Changing a binder against a PadR-type transcription regulator, one mutant at a time

Our target is the transcription regulator PadR N-terminal domain-containing protein, and the binder is a 94-residue minibinder.

Target sequence: MTEAGPLHDLTAFQRDLLVVTAKNDGAKGLRLKAELEDLYGEEVNHGRLYPNLDTLVQKGLISKSERDKRTNEYRVTARGRRELSHHIRWLIAADDEVEA

Starting binder sequence: MSLEELEERVVEKFEAALEEGEGDPHRLRLGMLDALEDLFDENPDEEETARTMIRVLRERFGERALRAMGAVVRSAGLEEEFLAVYARVYREAQ

The structures and the binding effects described here are all computed estimates, and only experiments could confirm them. The starting design is our first incumbent, and each mutant is compared with the incumbent of its moment.

1. The first mutant carries Glu20Val in the binder's helix 1 and Leu30Trp in helix 2. The modelled interface deteriorates badly, so the starting design stays the incumbent. Before the change, Glu20 forms a salt bridge with the target's Arg31, while Leu30 packs against the target's Arg31 and Glu35. The mutant has no reliable modelled placement, so its new contacts can't be read. Valine has no charge to offer Arg31, and tryptophan is much bulkier than leucine; either could plausibly contribute.

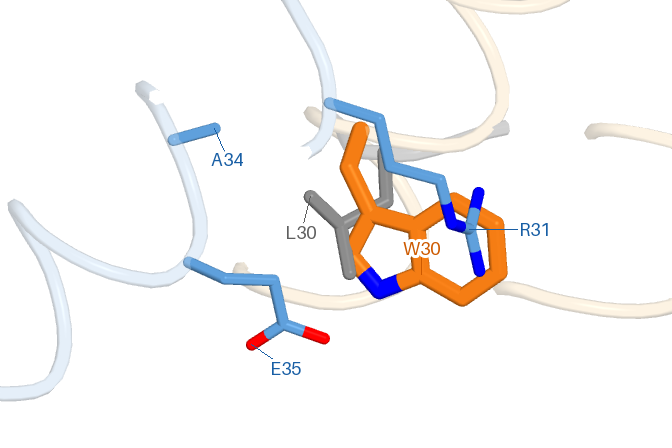
Leu30Trp laid onto the earlier design's pose, with the old side chain in gray, the new one in orange and the target's Arg31, Ala34 and Glu35 in blue. In every panel, a dashed line is a polar contact in that particular model; a bond that most other predictions lack is treated as absent in the text.

2. Next come two substitutions in helix 2, Arg27Lys and Glu37Arg. Together they are predicted to be severely damaging, and the incumbent is unchanged. The binder's Arg27 pairs with the target's Glu35 but also sits near the like-charged Arg31. The binder's Glu37 lies against the target's Lys28 and Leu30. Again the model gives no trustworthy pose. A likely factor is charge: Glu37Arg places a positive side chain where the target already has Lys28.

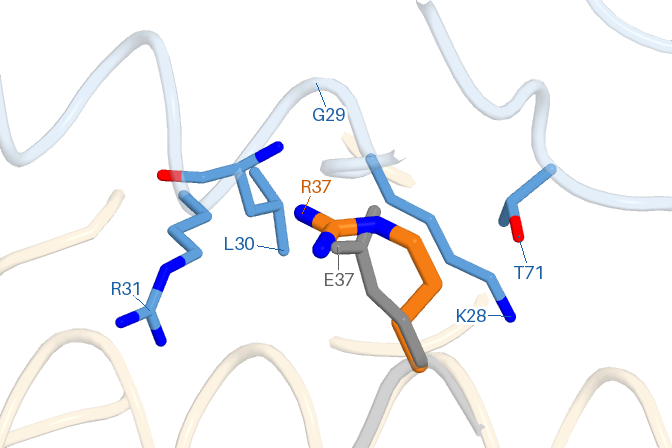
Glu37Arg laid onto the earlier design's pose, with the target's Lys28, Gly29, Leu30, Arg31 and Thr71.

3. This mutant combines Glu46Asp in helix 3 with Glu80Lys in a loop. The modelled interface improves, and the mutant becomes the new incumbent. Asp46 keeps the salt bridge that Glu46 made with the target's Arg70. At position 80, glutamate's hydrogen bonds to the target's His46 and Tyr50 give way to lysine packing on both residues. The gain isn't free of cost, since Asp41, Glu79 and Phe82 each lose a contact elsewhere. Perhaps lysine's long chain suits the two aromatic rings, but the pair was never separated.

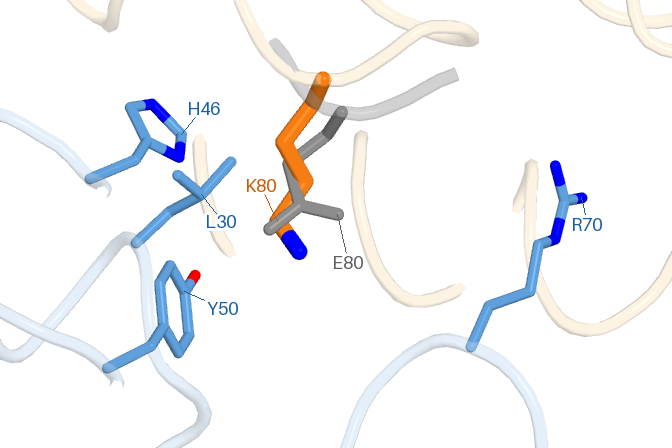
Glu80Lys, with the target's Leu30, His46, Tyr50 and Arg70.

4. Back in helix 2, the substitutions are Arg29Glu and Asp38Trp. The modelled interaction gets much weaker, and the incumbent stands. In the incumbent, the binder's Arg29 forms a salt bridge with the target's Glu37 and packs on Ala34, while the binder's Asp38 forms a salt bridge with Lys28. The mutant's own contacts are too uncertain to describe. The simplest inference is electrostatic: one substitution sets glutamate against glutamate, and the other removes the negative partner of a lysine.

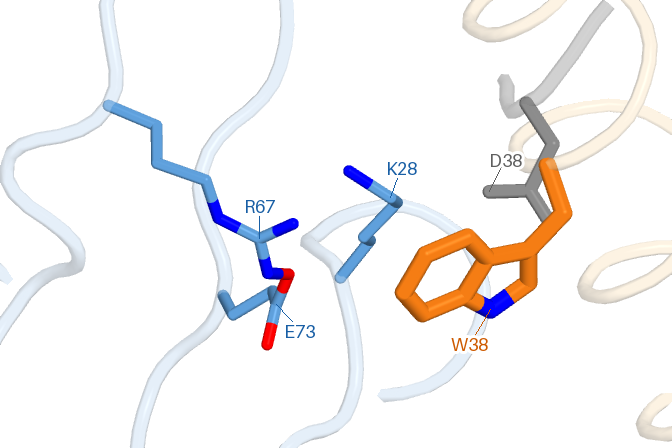
Asp38Trp, with the target's Lys28, Arg67 and Glu73.

5. Three substitutions arrive together: Ala71Glu and Arg74Glu in helix 4, and Leu83Val in helix 5. The combination is predicted to be advantageous, and it replaces the incumbent. Positions 71 and 74 have no steady contact with the target before or after. Leu83 packs on the target's Leu30, whereas the smaller Val83 hardly reaches it. Elsewhere, Asp41 now packs on Lys69 and its side chain bonds to the backbone of Arg70, while the backbone of Ser75 bonds to Lys33. The two new glutamates may help through longer-range attraction to a target surface rich in lysine and arginine, but the contacts don't prove it.

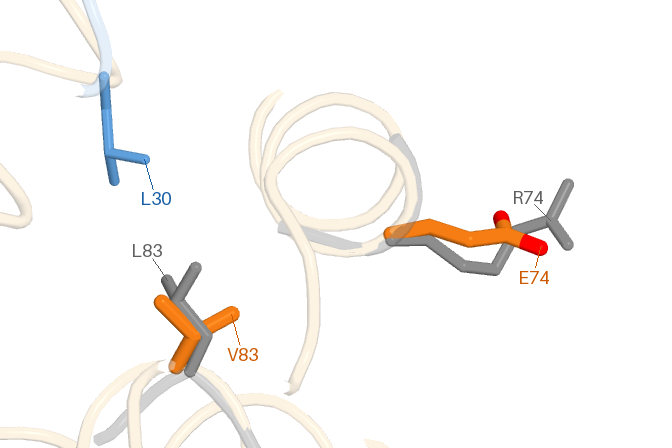
Leu83Val and Arg74Glu, with the target's Leu30.

6. Here His26Arg in helix 2 is joined by Asp46Phe in helix 3. This pair is predicted to be highly damaging, so the incumbent remains. His26 hydrogen-bonds to the target's Glu35 and packs on Asp38; Asp46 holds its salt bridge with Arg70. No dependable pose emerges for the mutant. Phenylalanine can't replace the charge that Asp46 offers Arg70, which is a reasonable suspect. Arginine near two acidic target residues looks sensible on charge alone, so its share of the loss remains open.

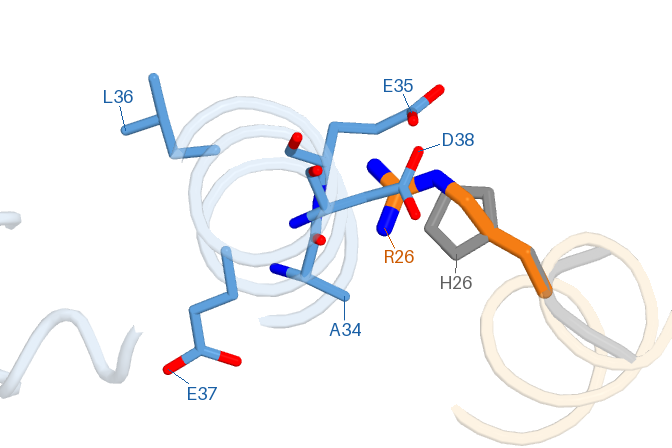
His26Arg laid onto the earlier design's pose, with the target's Ala34, Glu35, Leu36, Glu37 and Asp38.

7. Glu20Tyr in helix 1 is tested with Asp46Leu in helix 3. The modelled interface deteriorates sharply, and we keep the incumbent. Both original residues form salt bridges with target arginines, Glu20 with Arg31 and Asp46 with Arg70. Neither replacement can be placed with confidence. Since neither tyrosine nor leucine carries a negative charge here, the loss of both ion pairs is the likely explanation.

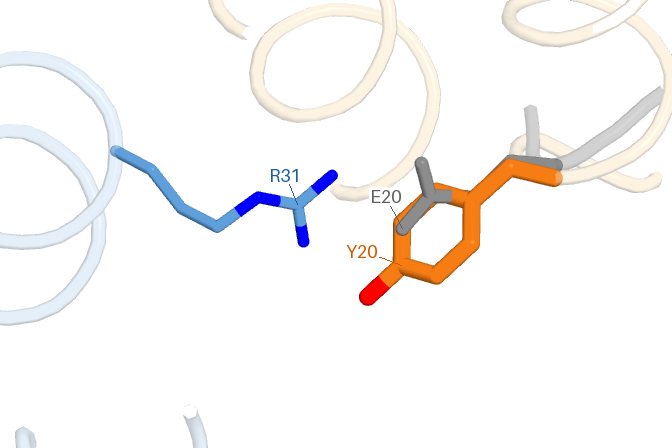
Glu20Tyr laid onto the earlier design's pose, with the target's Arg31.

8. The next mutant has Ala76Gly at helix 4 and Glu79Ser in the following loop. It ranks far below the incumbent, which is retained: the modelled interaction gets much weaker. Ala76 makes a backbone hydrogen bond to the target's His46, and Glu79 packs on that same histidine. Gly76 only grazes Leu30 and Lys33, and Ser79 has no steady contact. The neighbouring Gly77 picks up a backbone bond to His46 and Leu78 packs on Leu30, yet Lys80 loses its packing on His46. Glycine's flexibility may unsettle this stretch, though serine's shorter side chain is an equally fair suspect.

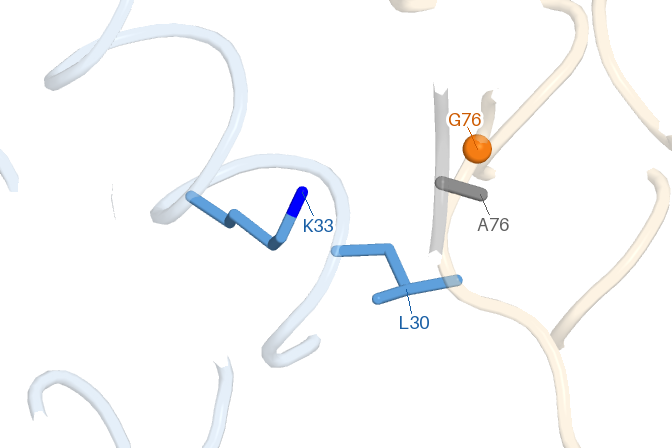
Ala76Gly, with the target's Leu30 and Lys33.

9. Two helix 4 substitutions follow, Ala65Leu and Ser75Arg. They are predicted to be advantageous together, and this mutant becomes the incumbent. Position 65 has no steady target contact in either version. At position 75, the backbone hydrogen bond to the target's Lys33 survives the change from serine to arginine. The listed contacts therefore don't explain the improvement, and any benefit from within the binder itself would be a guess.

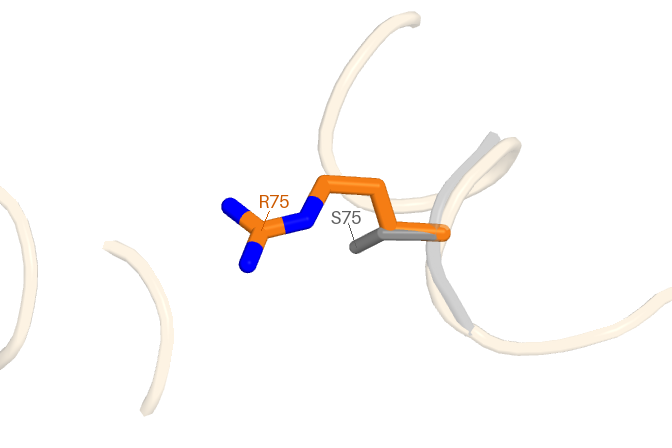
Ser75Arg, with no target residue close enough to be drawn.

10. This time Leu30Glu in helix 2 accompanies Asp46Gln in helix 3. The pair is predicted to be strongly damaging, and the incumbent holds. Leu30 packs on the target's Arg31 and Glu35, and Asp46 pairs with Arg70. The mutant's pose is too uncertain to yield new contacts. Glutamate brings a like charge towards the target's Glu35, while glutamine is similar in polarity to the acid it replaces but lacks its charge. Both changes plausibly hurt.

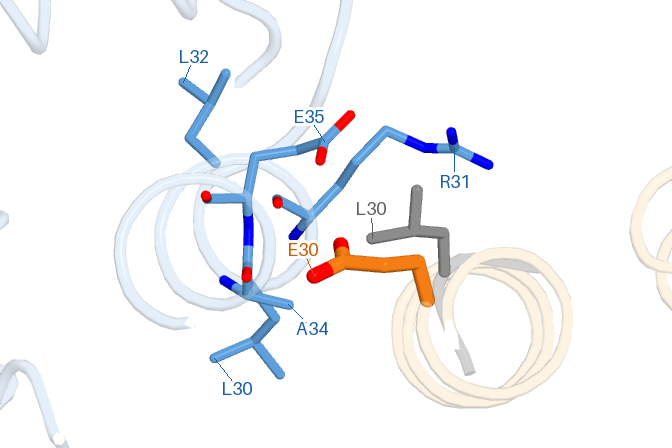
Leu30Glu laid onto the earlier design's pose, with the target's Leu30, Arg31, Leu32, Ala34 and Glu35.

11. Arg27Gln in helix 2, Glu79Asn in the loop and Phe82Ser in helix 5 are introduced at once. The modelled interface deteriorates heavily, leaving the incumbent in place. By now Arg27 has only its like-charged neighbour, the target's Arg31, and Gln27 scarcely contacts it. Asn79 still packs on His46. Phe82, however, packs on Thr71, and Ser82 touches nothing steadily. The binder's Glu37 also loses its bond to the backbone of Gly29 and its packing on Thr71. Losing a large aromatic side chain at 82 is a likely contributor.

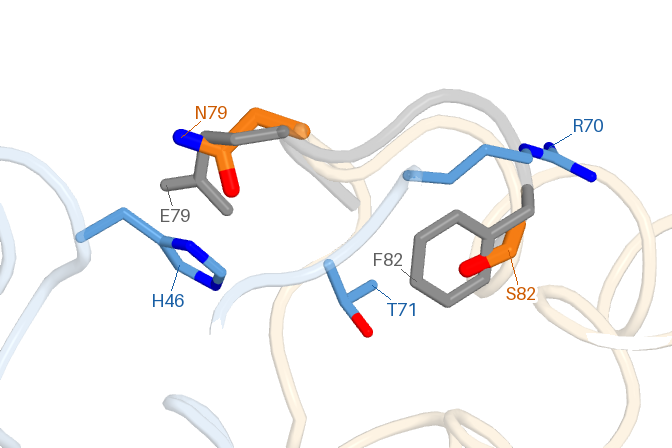
Glu79Asn and Phe82Ser, with the target's His46, Arg70 and Thr71.

12. Two positions in helix 2 change here, through Arg27Asn and Phe40Leu. The modelled interaction gets far weaker, and the incumbent is kept. Asn27 has no steady contact. Phe40's backbone bonds to the target's Arg70, but Leu40 makes only slight contact there. Asp41 and the binder's Glu37 lose their bonds to the backbones of Arg70 and Gly29. New contacts from Leu78 to Leu30 and Glu79 to Arg70 don't compensate. Removing Arg27's like charge looks harmless on paper, so the smaller, non-aromatic residue at 40 may matter more, though this mutant can't settle it.

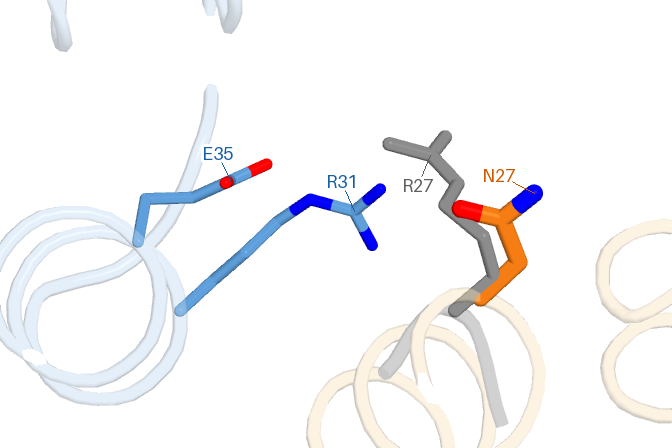
Arg27Asn, with the target's Arg31 and Glu35.

13. Glu37Asn in helix 2 is paired with Ala76Met in helix 4. This is predicted to be severely damaging, and nothing is carried forward. The binder's Glu37 packs on the target's Lys28, Leu30 and Thr71, and its side chain bonds to the backbones of Gly29 and Leu30. Ala76 contributes its backbone bond to His46. The mutant can't be positioned reliably. Asparagine is shorter and uncharged, so it may serve Lys28 poorly; methionine may also be too large at 76.

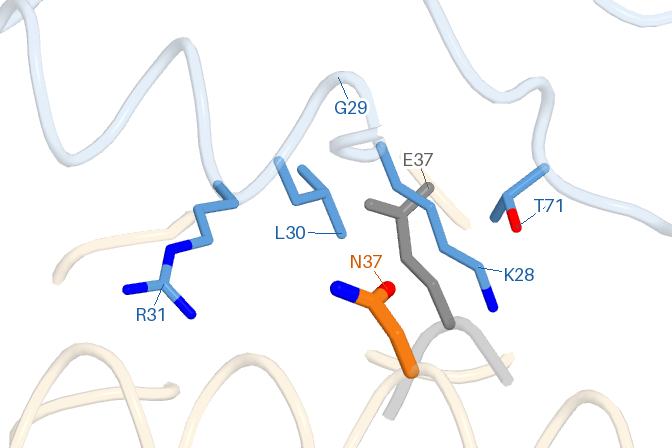
Glu37Asn, with the target's Lys28, Gly29, Leu30, Arg31 and Thr71.

14. Arg27Gln returns, now with Glu79Met in the loop. The modelled interface is much worse than the incumbent's, and the substitutions are dropped. Gln27 has no steady target contact, while Met79 continues to pack on His46. The losses appear nearby: the binder's Glu37 gives up its bond to the backbone of Gly29, and Ala76 its backbone bond to His46. Packing at 79 is thus preserved without preserving the predicted binding, and the contacts don't say which substitution is to blame.

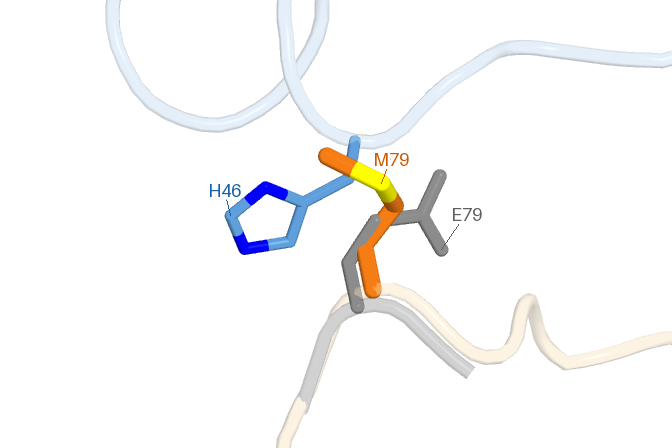
Glu79Met, with the target's His46.

15. Glu37Ser in helix 2 and Phe82Asn in helix 5 make up this mutant. Together they are predicted to be very damaging, and the incumbent survives. Ser37 just brushes the target's Lys28, Leu30 and Thr71, where glutamate packs firmly and bonds to the backbone. Asn82 loses the packing that Phe82 has on Thr71, and Lys80 no longer packs on Tyr50. Both replacements are smaller, which probably leaves less contact on each side.

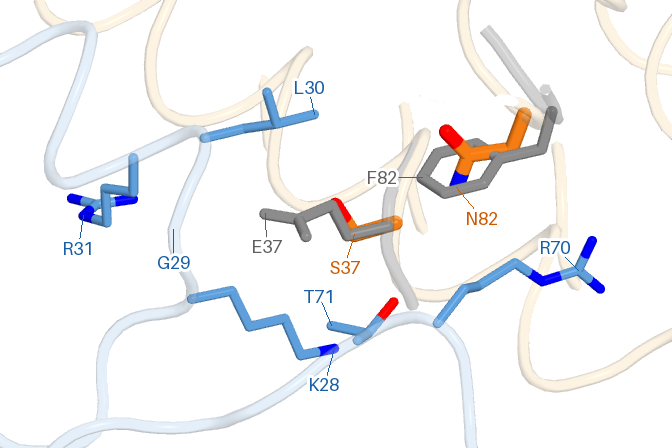
Glu37Ser and Phe82Asn, with the target's Lys28, Gly29, Leu30, Arg31, Arg70 and Thr71.

16. Leu30Met in helix 2 is combined with Glu79Met in the loop. The modelled interaction gets much weaker, even though the visible packing grows, and the incumbent stays. Met30 packs on the target's Arg31, Ala34 and Glu35, and Met79 reaches Leu30, Lys33, His46 and Tyr50. Against that, Ala76 loses its backbone bond to His46. More contacts don't guarantee a better prediction, and these contacts leave the size of the drop unexplained.

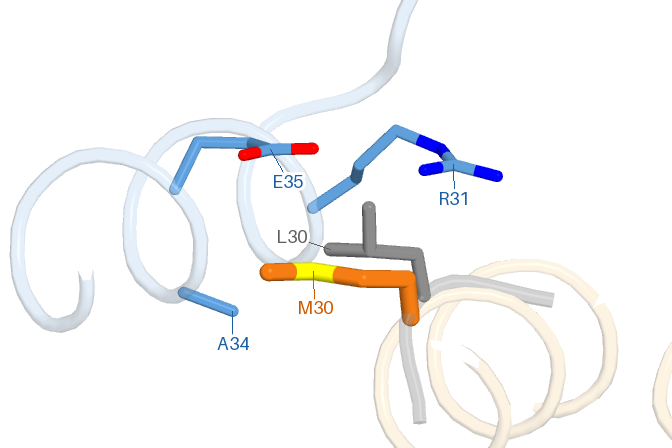
Leu30Met, with the target's Arg31, Ala34 and Glu35.

17. Phe40Met in helix 2 is tested alongside Lys80Glu in the loop. The pair is predicted to be heavily damaging, and the incumbent is not replaced. Met40 packs on the target's Arg70 but lacks the backbone bond that Phe40 makes. Glu80 has no steady contact, whereas Lys80 packs on His46 and Tyr50. Glu79 moves from packing on His46 to a salt bridge with Arg70, and the bonds from the binder's Glu37 to Gly29 and from Ala76 to His46 disappear. Losing lysine's packing at 80 is one plausible cause.

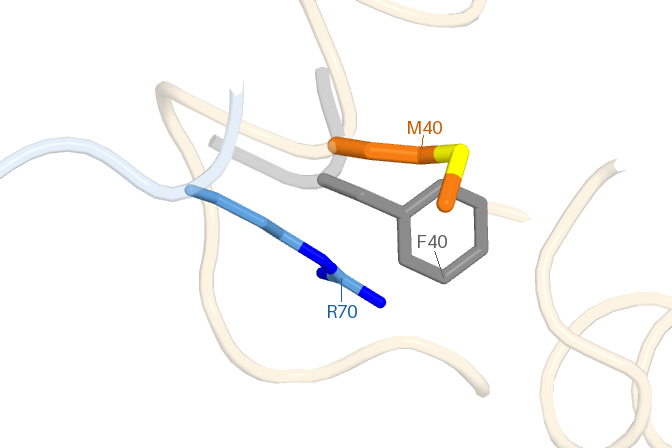
Phe40Met, with the target's Arg70.

The overall best is therefore the mutant with Ala65Leu and Ser75Arg, built on Glu46Asp, Glu80Lys, Ala71Glu, Arg74Glu and Leu83Val. Its predicted binding is far better than the starting design's.

Final binder sequence: MSLEELEERVVEKFEAALEEGEGDPHRLRLGMLDALEDLFDENPDDEETARTMIRVLRERFGERLLRAMGEVVERAGLEKEFVAVYARVYREAQ

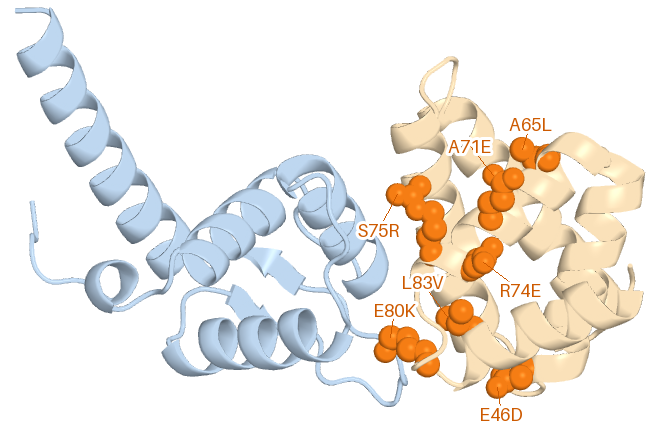
The whole final complex, with the target in pale blue, the binder in pale orange and the side chains that differ from the start as orange spheres.

So what does this target want from a binder? The predictions favor a helix 2 that matches charge along the target's basic and acidic residues. Acidic side chains at 34, 38 and 41 meet Arg31 and Lys28, and Arg29 meets the target's Glu37. Glu37 of the binder deserves special care: arginine, asparagine and serine all accompany large losses there. Position 30 favors leucine, since tryptophan, glutamate and methionine each appear in failing pairs. His26, Arg27 and Phe40 are also best kept, although their individual roles remain unresolved.

Around that helix, the predictions favor an acid at 20 for Arg31 and at 46 for Arg70. Aspartate at 46 keeps its ion pair; phenylalanine, leucine and glutamine there all come with severe losses. In the loop, lysine at 80 can pack on His46 and Tyr50, and Glu79 is safer left alone. Keep alanine at 76 and an aromatic at 82, avoiding the small polar replacements tried at the latter. Positions 65, 71, 74 and 75 accept change in the winning combinations, as does valine at 83. Every mutant here changes at least two residues, so these are preferences to test one at a time, not proven rules.